# Side-chain edits in a nanobody against a Sphingomonadales Rieske domain-containing protein

The surface covered by the nanobody was a patch of strands and loops, beside a short helical segment, on a Rieske domain-containing protein from Sphingomonadales. All structures and binding outcomes described here were computed rather than measured.

Target sequence: MSDWVAAAPLDQLQRKKKLVVQVNGEDVLVCLFEGEVYAMADLCVHKHKRLSKGLIFQGKMICPGHQWAFDLKTGWEQQWSRCQPVYDTRVVDGTVEIFPVPRIIDSNPEGCAVQVG

Starting nanobody (VHH): QVQLVESGGGLVQTGDSLRLSCAASGRTFNIVVMGWFRQAPGKERELVAAITVLTGLPYYADFAKGRFTISRDNAKNMLYLRMSSLKPEDTAVYYCAAIELRSDYFEAKDFDYWGQGTQVTVSS

Predicted complex (target, then binder):
């Protein structure tokens, strides 16, 4: 069973709004939007552009490459039925922590997450 | 560096349809979202609809769902809003707006570029 990984101080995330951290050898984008912390794989599943170079609009992370739009909570990209891996987050004593195994949050027949192990 | 020019507004009757157009020009290659806002007298400006430029993913405000359609012709750099079943409460100045992707911004709370607006008036 995996344990929570310390990712960043909350006050740093509050100042920068986004950070890229390493979690089990993967680049993970951690961001703050409307008071909530979200985490997803930084490499877009489409063409591997960096989501950290994109922007958030209407609760979606818009990839800077081909502008695929991933739901921040679920990772779902509805137009192409593709999933960006998302991670659970929490704040403990002023530290943002990430659960290092991505999860399925919202699914249709296909599911919307990549589970490793 | 991006200019937006709206057209197609006018006076129509309740139940009519109307298509608004927005011509975008200038350095448009970094525009990632375009949209329509409206502002009625005495009210705050509100988002009507928005669309991602390359992928065409639309967003609609609740009042617009089922009546309005946003679309884009990327070859012509044109944004459209087809409005049907118009009501007097749709009376407003309608603005075309755009968000530019910039490396020093992460959240797009405000649109970066705005047109001058086109008046839509819906009579009883």

Numbering is sequential along each chain, not by an antibody scheme. Residues belong to the nanobody unless marked as the target's. Each mutant was built from and compared with the working design, the best one up to that point.

## E107D, A108S and K109D

In CDR3, E107 rested against target F33, A108 made a backbone hydrogen bond with target I56, and K109 had no lasting contact. The predicted verdict was a loss. S108 touched target F57 instead, and neither aspartate engaged the target. I99 gained target L55, while V32 lost it and L57 lost target Q78. The missing backbone bond may have mattered, but no edit was isolated.

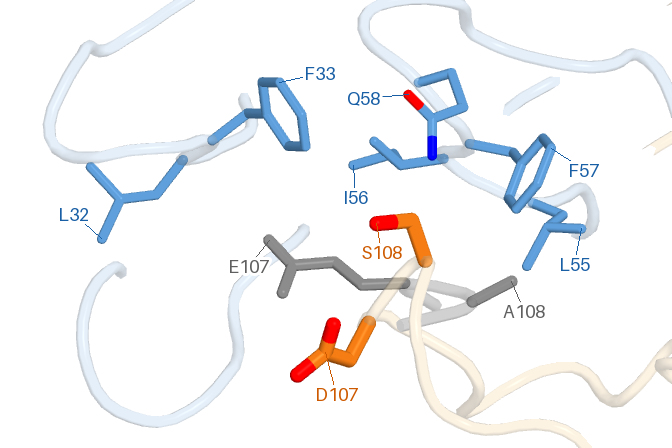
A108S and E107D near target F33, I56 and F57, with old side chains gray, new ones orange and target residues blue. These views use one predicted model apiece and draw its polar contacts as dashes; a bond that most other predictions lack is treated as absent in the text.

## Y105G

Y105 in CDR3 only grazed target K18 and G54. In the prediction, Y105G strongly disfavored complex formation. The mutant could not be placed reliably on the target. Such faint contacts did not explain the result, though the tyrosine may have supported the loop's shape in this sequence.

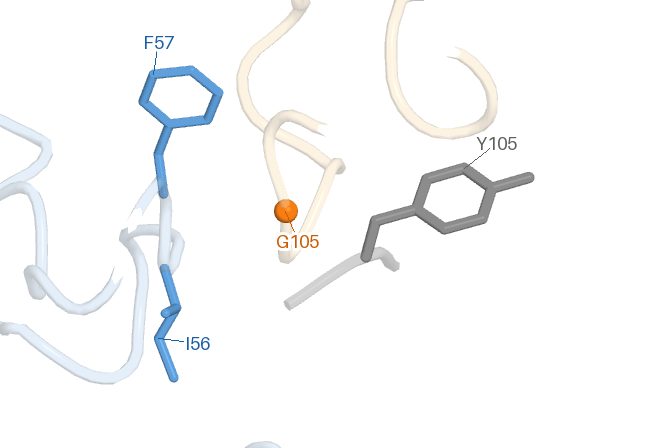
Y105G laid onto the earlier design's pose, near target I56 and F57.

## V33G, L57I and Y105L

V33 in CDR1 lay against target F57, L57 in CDR2 met target K60 and Q78, and Y105 brushed target K18 and G54. Together, these edits were a large predicted setback. No dependable binding pose emerged. Glycine removed a nonpolar partner of target F57, but either other edit could also have been responsible.

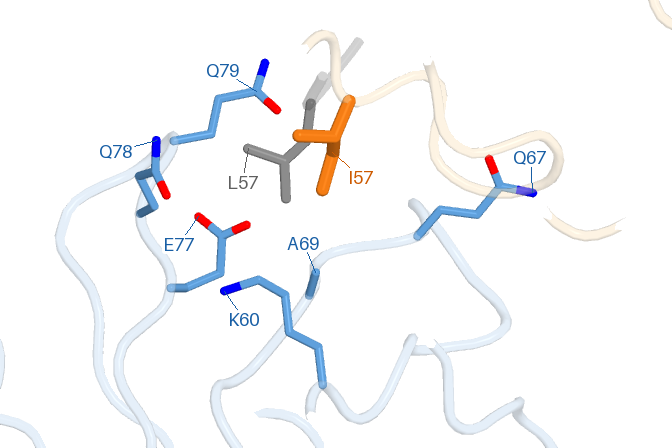
L57I near target K60, Q78 and Q79.

## L101A

L101 in CDR3 nestled against target G54, L55 and P64. Following L101A, the target was expected to be bound far less well than by the working design. The placement of the nanobody became uncertain. Alanine was probably too short to cover this largely nonpolar patch.

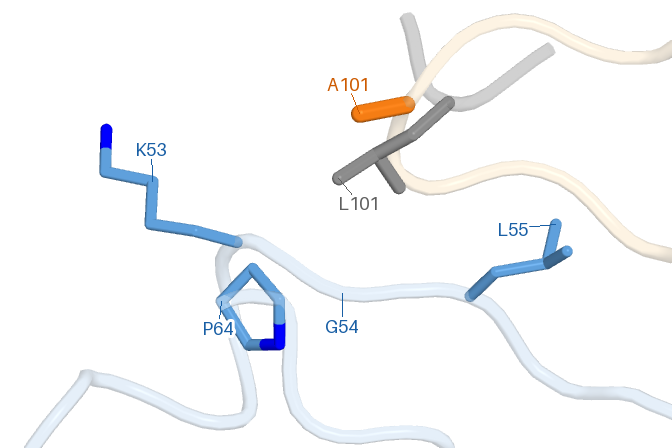
L101A near target G54, L55 and P64.

## T55H, G56H and L101V

In CDR2, T55 touched target Q67 and hydrogen-bonded to its backbone, while its own backbone bonded to target Q79. G56 skimmed target Q79, and L101 covered target G54, L55 and P64. Modelled binding deteriorated sharply. No convincing complex was found. The histidines may have crowded the CDR2 turn, or valine may have lacked leucine's reach.

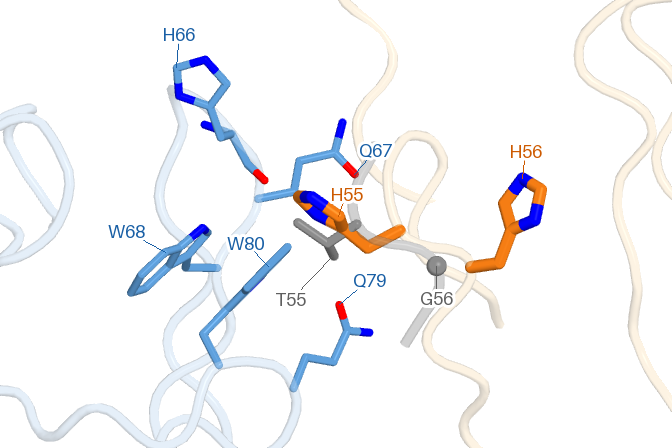
T55H and G56H near target Q67, Q79 and W80.

## E107L

E107 in CDR3 leaned on target F33. The computed verdict on E107L was neutral, and the edit was not kept. Leucine met target K17 and I56 instead. The exchange of contacts apparently balanced out, suggesting that this version of the loop did not need the negative charge.

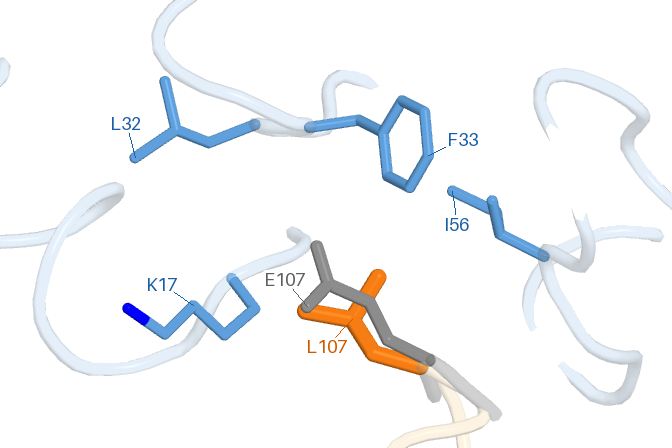
E107L near target K17, F33 and I56.

## I99A

I99 in CDR3 sat against target F57. I99A was predicted to hinder complex formation severely. The model no longer settled on a trustworthy pose. Trimming isoleucine to a methyl group probably left a gap beside the aromatic ring.

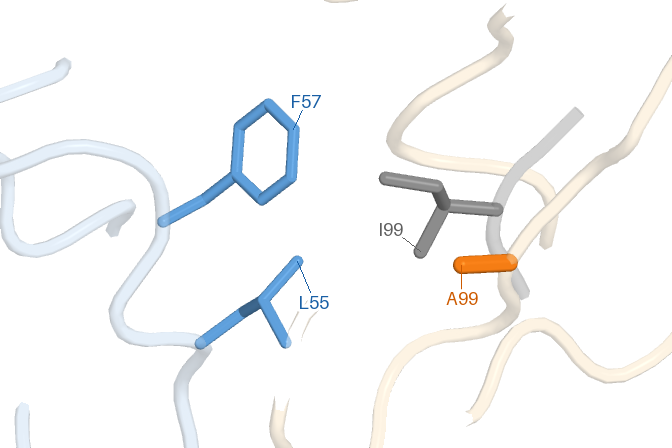
I99A near target L55 and F57.

## Y59V

Y59, at the edge of CDR2, contacted target Q58. In summary, Y59V was a predicted setback. Valine still reached target Q58, so no lost partner accounted for the decline. A small branched side chain may have covered less surface than the ring.

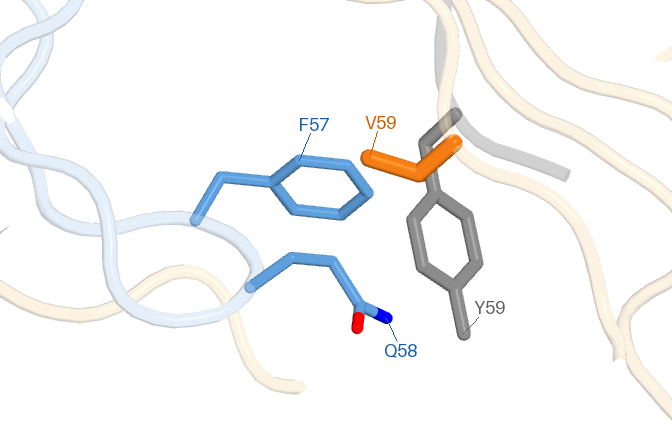
Y59V near target F57 and Q58.

## F111Y

F111 in CDR3 was another partner of target F57. With F111Y, the target was expected to be bound much more poorly. The mutant had no well-defined position on the target. Tyrosine adds only a hydroxyl, which perhaps lacked room or a hydrogen-bond partner in these nonpolar surroundings.

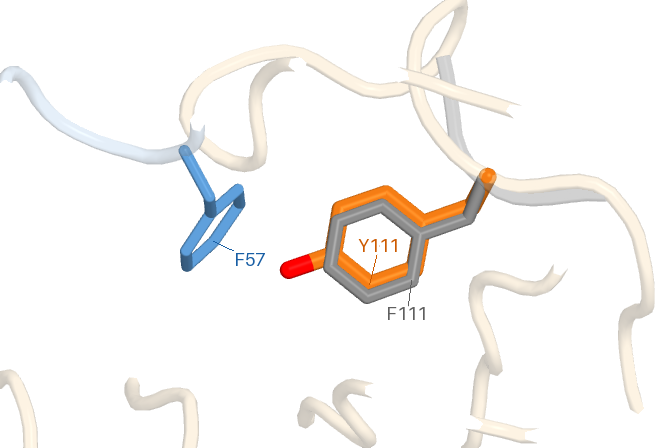
F111Y laid onto the earlier design's pose, beside target F57.

## F106L

F106 in CDR3 fitted among target K18, L29, C31, I56 and M61, and its backbone hydrogen-bonded to that of target I56. Predicted binding fell far below that of the working design. No reliable arrangement of the complex remained. Leucine, though hydrophobic, presumably could not fill this site as the flat ring had.

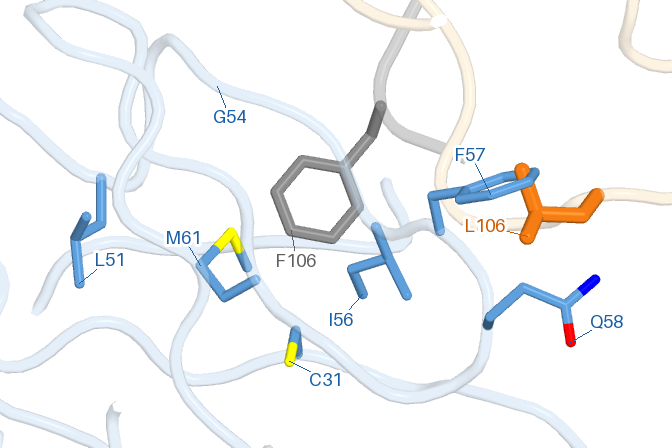
F106L laid onto the earlier design's pose, near target C31, I56 and M61.

## Y105F

This mutant revisited Y105 and its marginal contact with target K18 and G54. The computed verdict was a heavy loss. The pose was again uncertain, although the ring was preserved. The contacts offered no explanation; the hydroxyl may have helped organize this version of CDR3.

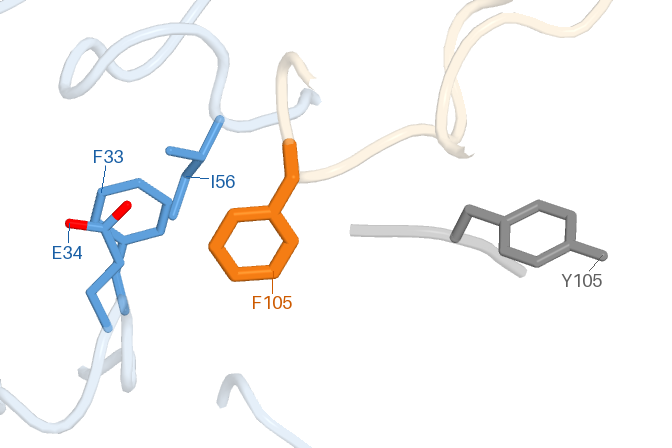
Y105F laid onto the earlier design's pose, near target F33, E34 and I56.

## Y59F

Y59 had target Q58 as its partner. Y59F was predicted to favor complex formation, and the mutant became the working design. Phenylalanine kept target Q58 and also reached target F57 and K60. Without the hydroxyl, the ring could probably settle closer to nonpolar atoms while retaining the breadth that valine lacked.

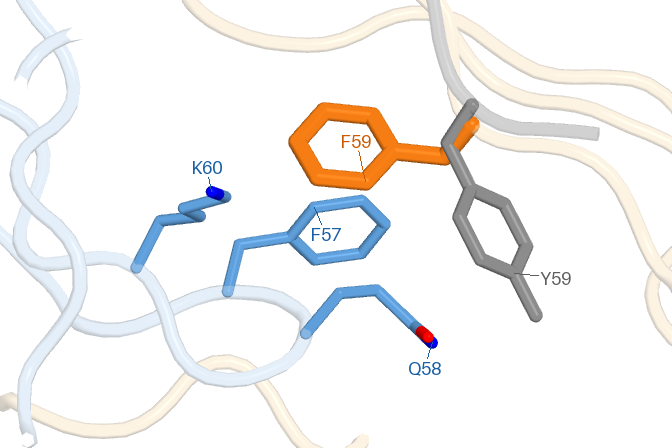
Y59F near target F57, Q58 and K60.

## T52I

T52 in CDR2 made only glancing contact with target I62 and Q67. T52I amounted to a predicted improvement and was carried forward alongside Y59F. Isoleucine pressed against both residues, probably because it kept threonine's branching while adding nonpolar bulk. T55 gained a hydrogen bond to target Q79, while V53 lost its backbone bond to target Q67.

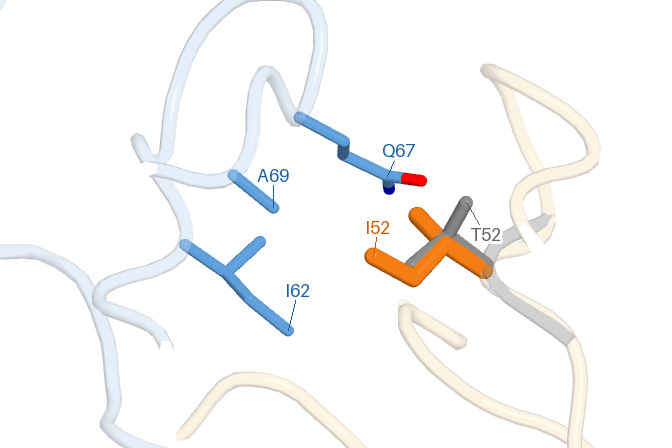
T52I near target I62, Q67 and A69.

## L54K, F59W and I99R

L54 in CDR2 lay along target H66 and Q67, with a backbone hydrogen bond to the latter. F59 met target F57, Q58 and K60, and I99 met target F57. After these edits, the target was expected to be bound far less well.

The pose shifted. K54 kept leucine's contacts and bonded to the backbone of target G65, but W59 lost target K60, and R99 left target F57 and merely brushed target L55. S103 newly reached target S52 and K53, while T55 lost a bond to target Q79. Charge beside target F57 was a plausible, unisolated cause.

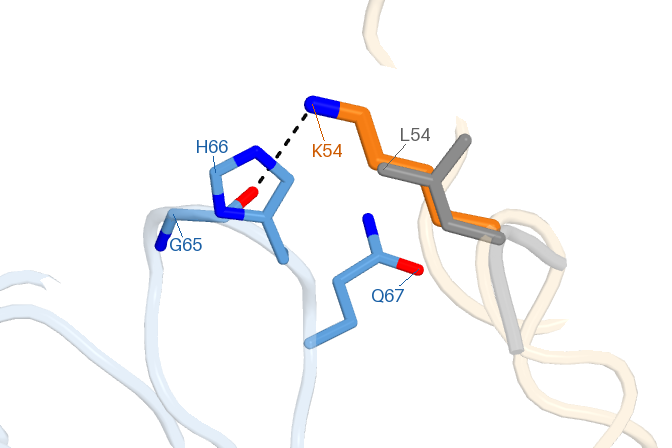
L54K near target G65, H66 and Q67.

## F59Q, L101W and A108W

F59 spanned target F57, Q58 and K60, L101 touched target G54 and P64, and A108 shared a backbone hydrogen bond with target I56. Modelled binding worsened greatly. Q59 hardly reached the ring's former partners, W101 traded target G54 for target K53, and W108 had no persistent contact. Lost ring packing and the lost backbone bond may both have contributed.

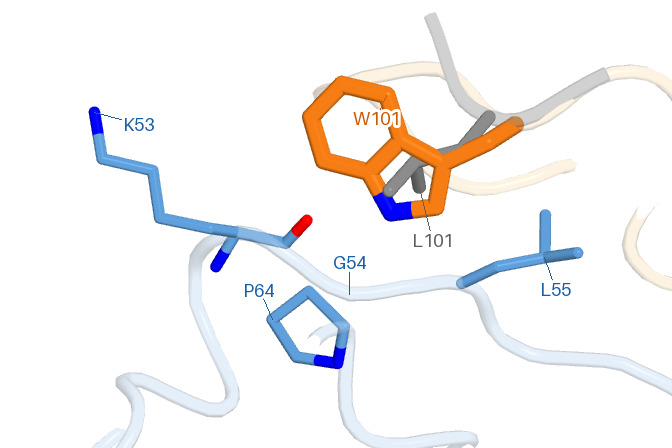
L101W near target K53, G54 and P64.

## I52R, L57F and F106W

I52 contacted target I62 and Q67, and L57 contacted target K60, Q78 and Q79. F106 occupied the site lined by target L29, C31, I56 and M61, among others. The predicted verdict was a large loss.

R52 added a salt bridge with target E77 and hydrogen bonds to target Q67 and Q79. However, the new phenylalanine at 57 lost target K60, and F59 lost target F57 and K60. W106 kept the backbone bond to target I56 but left target L29 and M61 for target K17, L32 and F33. The new polar bonds apparently did not offset the disturbed packing.

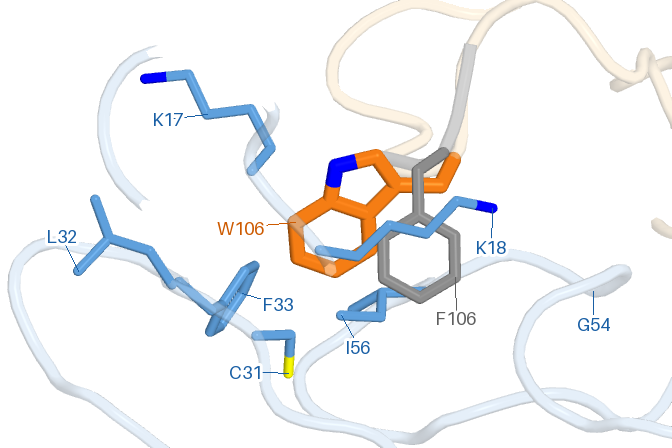
F106W near target K17, C31, F33 and I56.

## V32H, Y105G and A108S

V32 in CDR1 touched target L55 and Q67, Y105 by now had no stable contact, and A108 bonded to the backbone of target I56. The combination was predicted to favor complex formation, and all three edits were kept.

H32 met target P64 and Q67, the backbone of G105 hydrogen-bonded to target K18, and S108 made no lasting contact. I99 gained target L55 and E107 gained target K17 and K18, while F106 lost target K18 and L57 lost target K60. Glycine's flexibility may have let CDR3 rearrange. Since Y105G alone and A108S in another combination had fared poorly, the benefit seemed to depend on context, and no single edit could be credited.

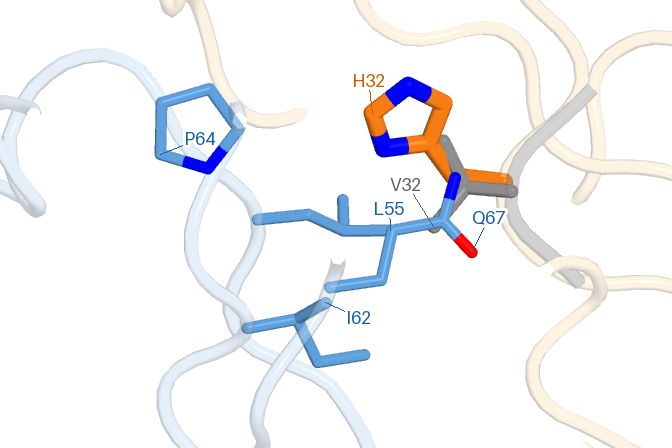
V32H near target L55, P64 and Q67.

## The resulting design and what the target favors

The best design carried V32H, T52I, Y59F, Y105G and A108S. It was predicted to bind far better than the starting nanobody, with a confidently modelled interface.

Final sequence: QVQLVESGGGLVQTGDSLRLSCAASGRTFNIHVMGWFRQAPGKERELVAAIIVLTGLPFYADFAKGRFTISRDNAKNMLYLRMSSLKPEDTAVYYCAAIELRSDGFESKDFDYWGQGTQVTVSS

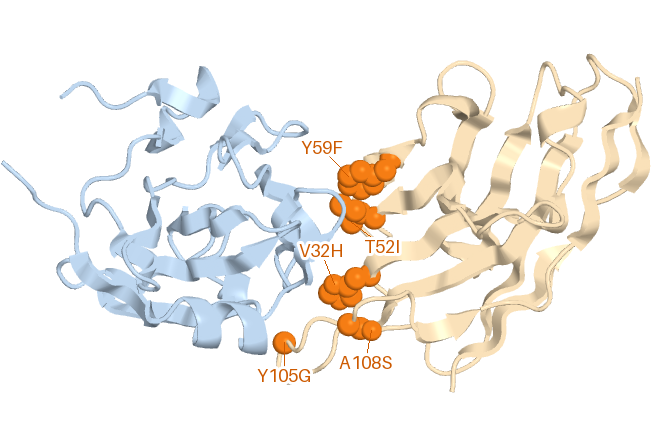
The final complex, with the target pale blue, the nanobody pale orange and side chains that differ from the start as orange spheres.

The predictions favored nonpolar cover for target F57, supplied by V33, A50, F59, I99 and F111. They also favored leucine at 101 against target G54, L55 and P64, and isoleucine at 52 against target I62 and Q67. The L54 backbone and T55 provided hydrogen bonds to target Q67 and Q79.

Preferences near target K18 and I56 appeared to depend on the loop. The starting CDR3 favored Y105 and F106 and tolerated leucine at 107. In the final model, F106 was no longer among the main contacts, G105 bonded to target K18, and E107 formed a salt bridge with target K18 and a hydrogen bond to the backbone of target I56.

The predictions argued against shrinking I99, L101 or the ring at 59, and against a ring hydroxyl at 59 or 111. Arginine at 52 or 99 and tryptophan at 59, 101, 106 or 108 appeared only in combinations that fared badly, so they warrant more tentative caution. Overall, the models favored closely fitted hydrophobic side chains around target L55, F57, I62 and P64, bordered by hydrogen bonds.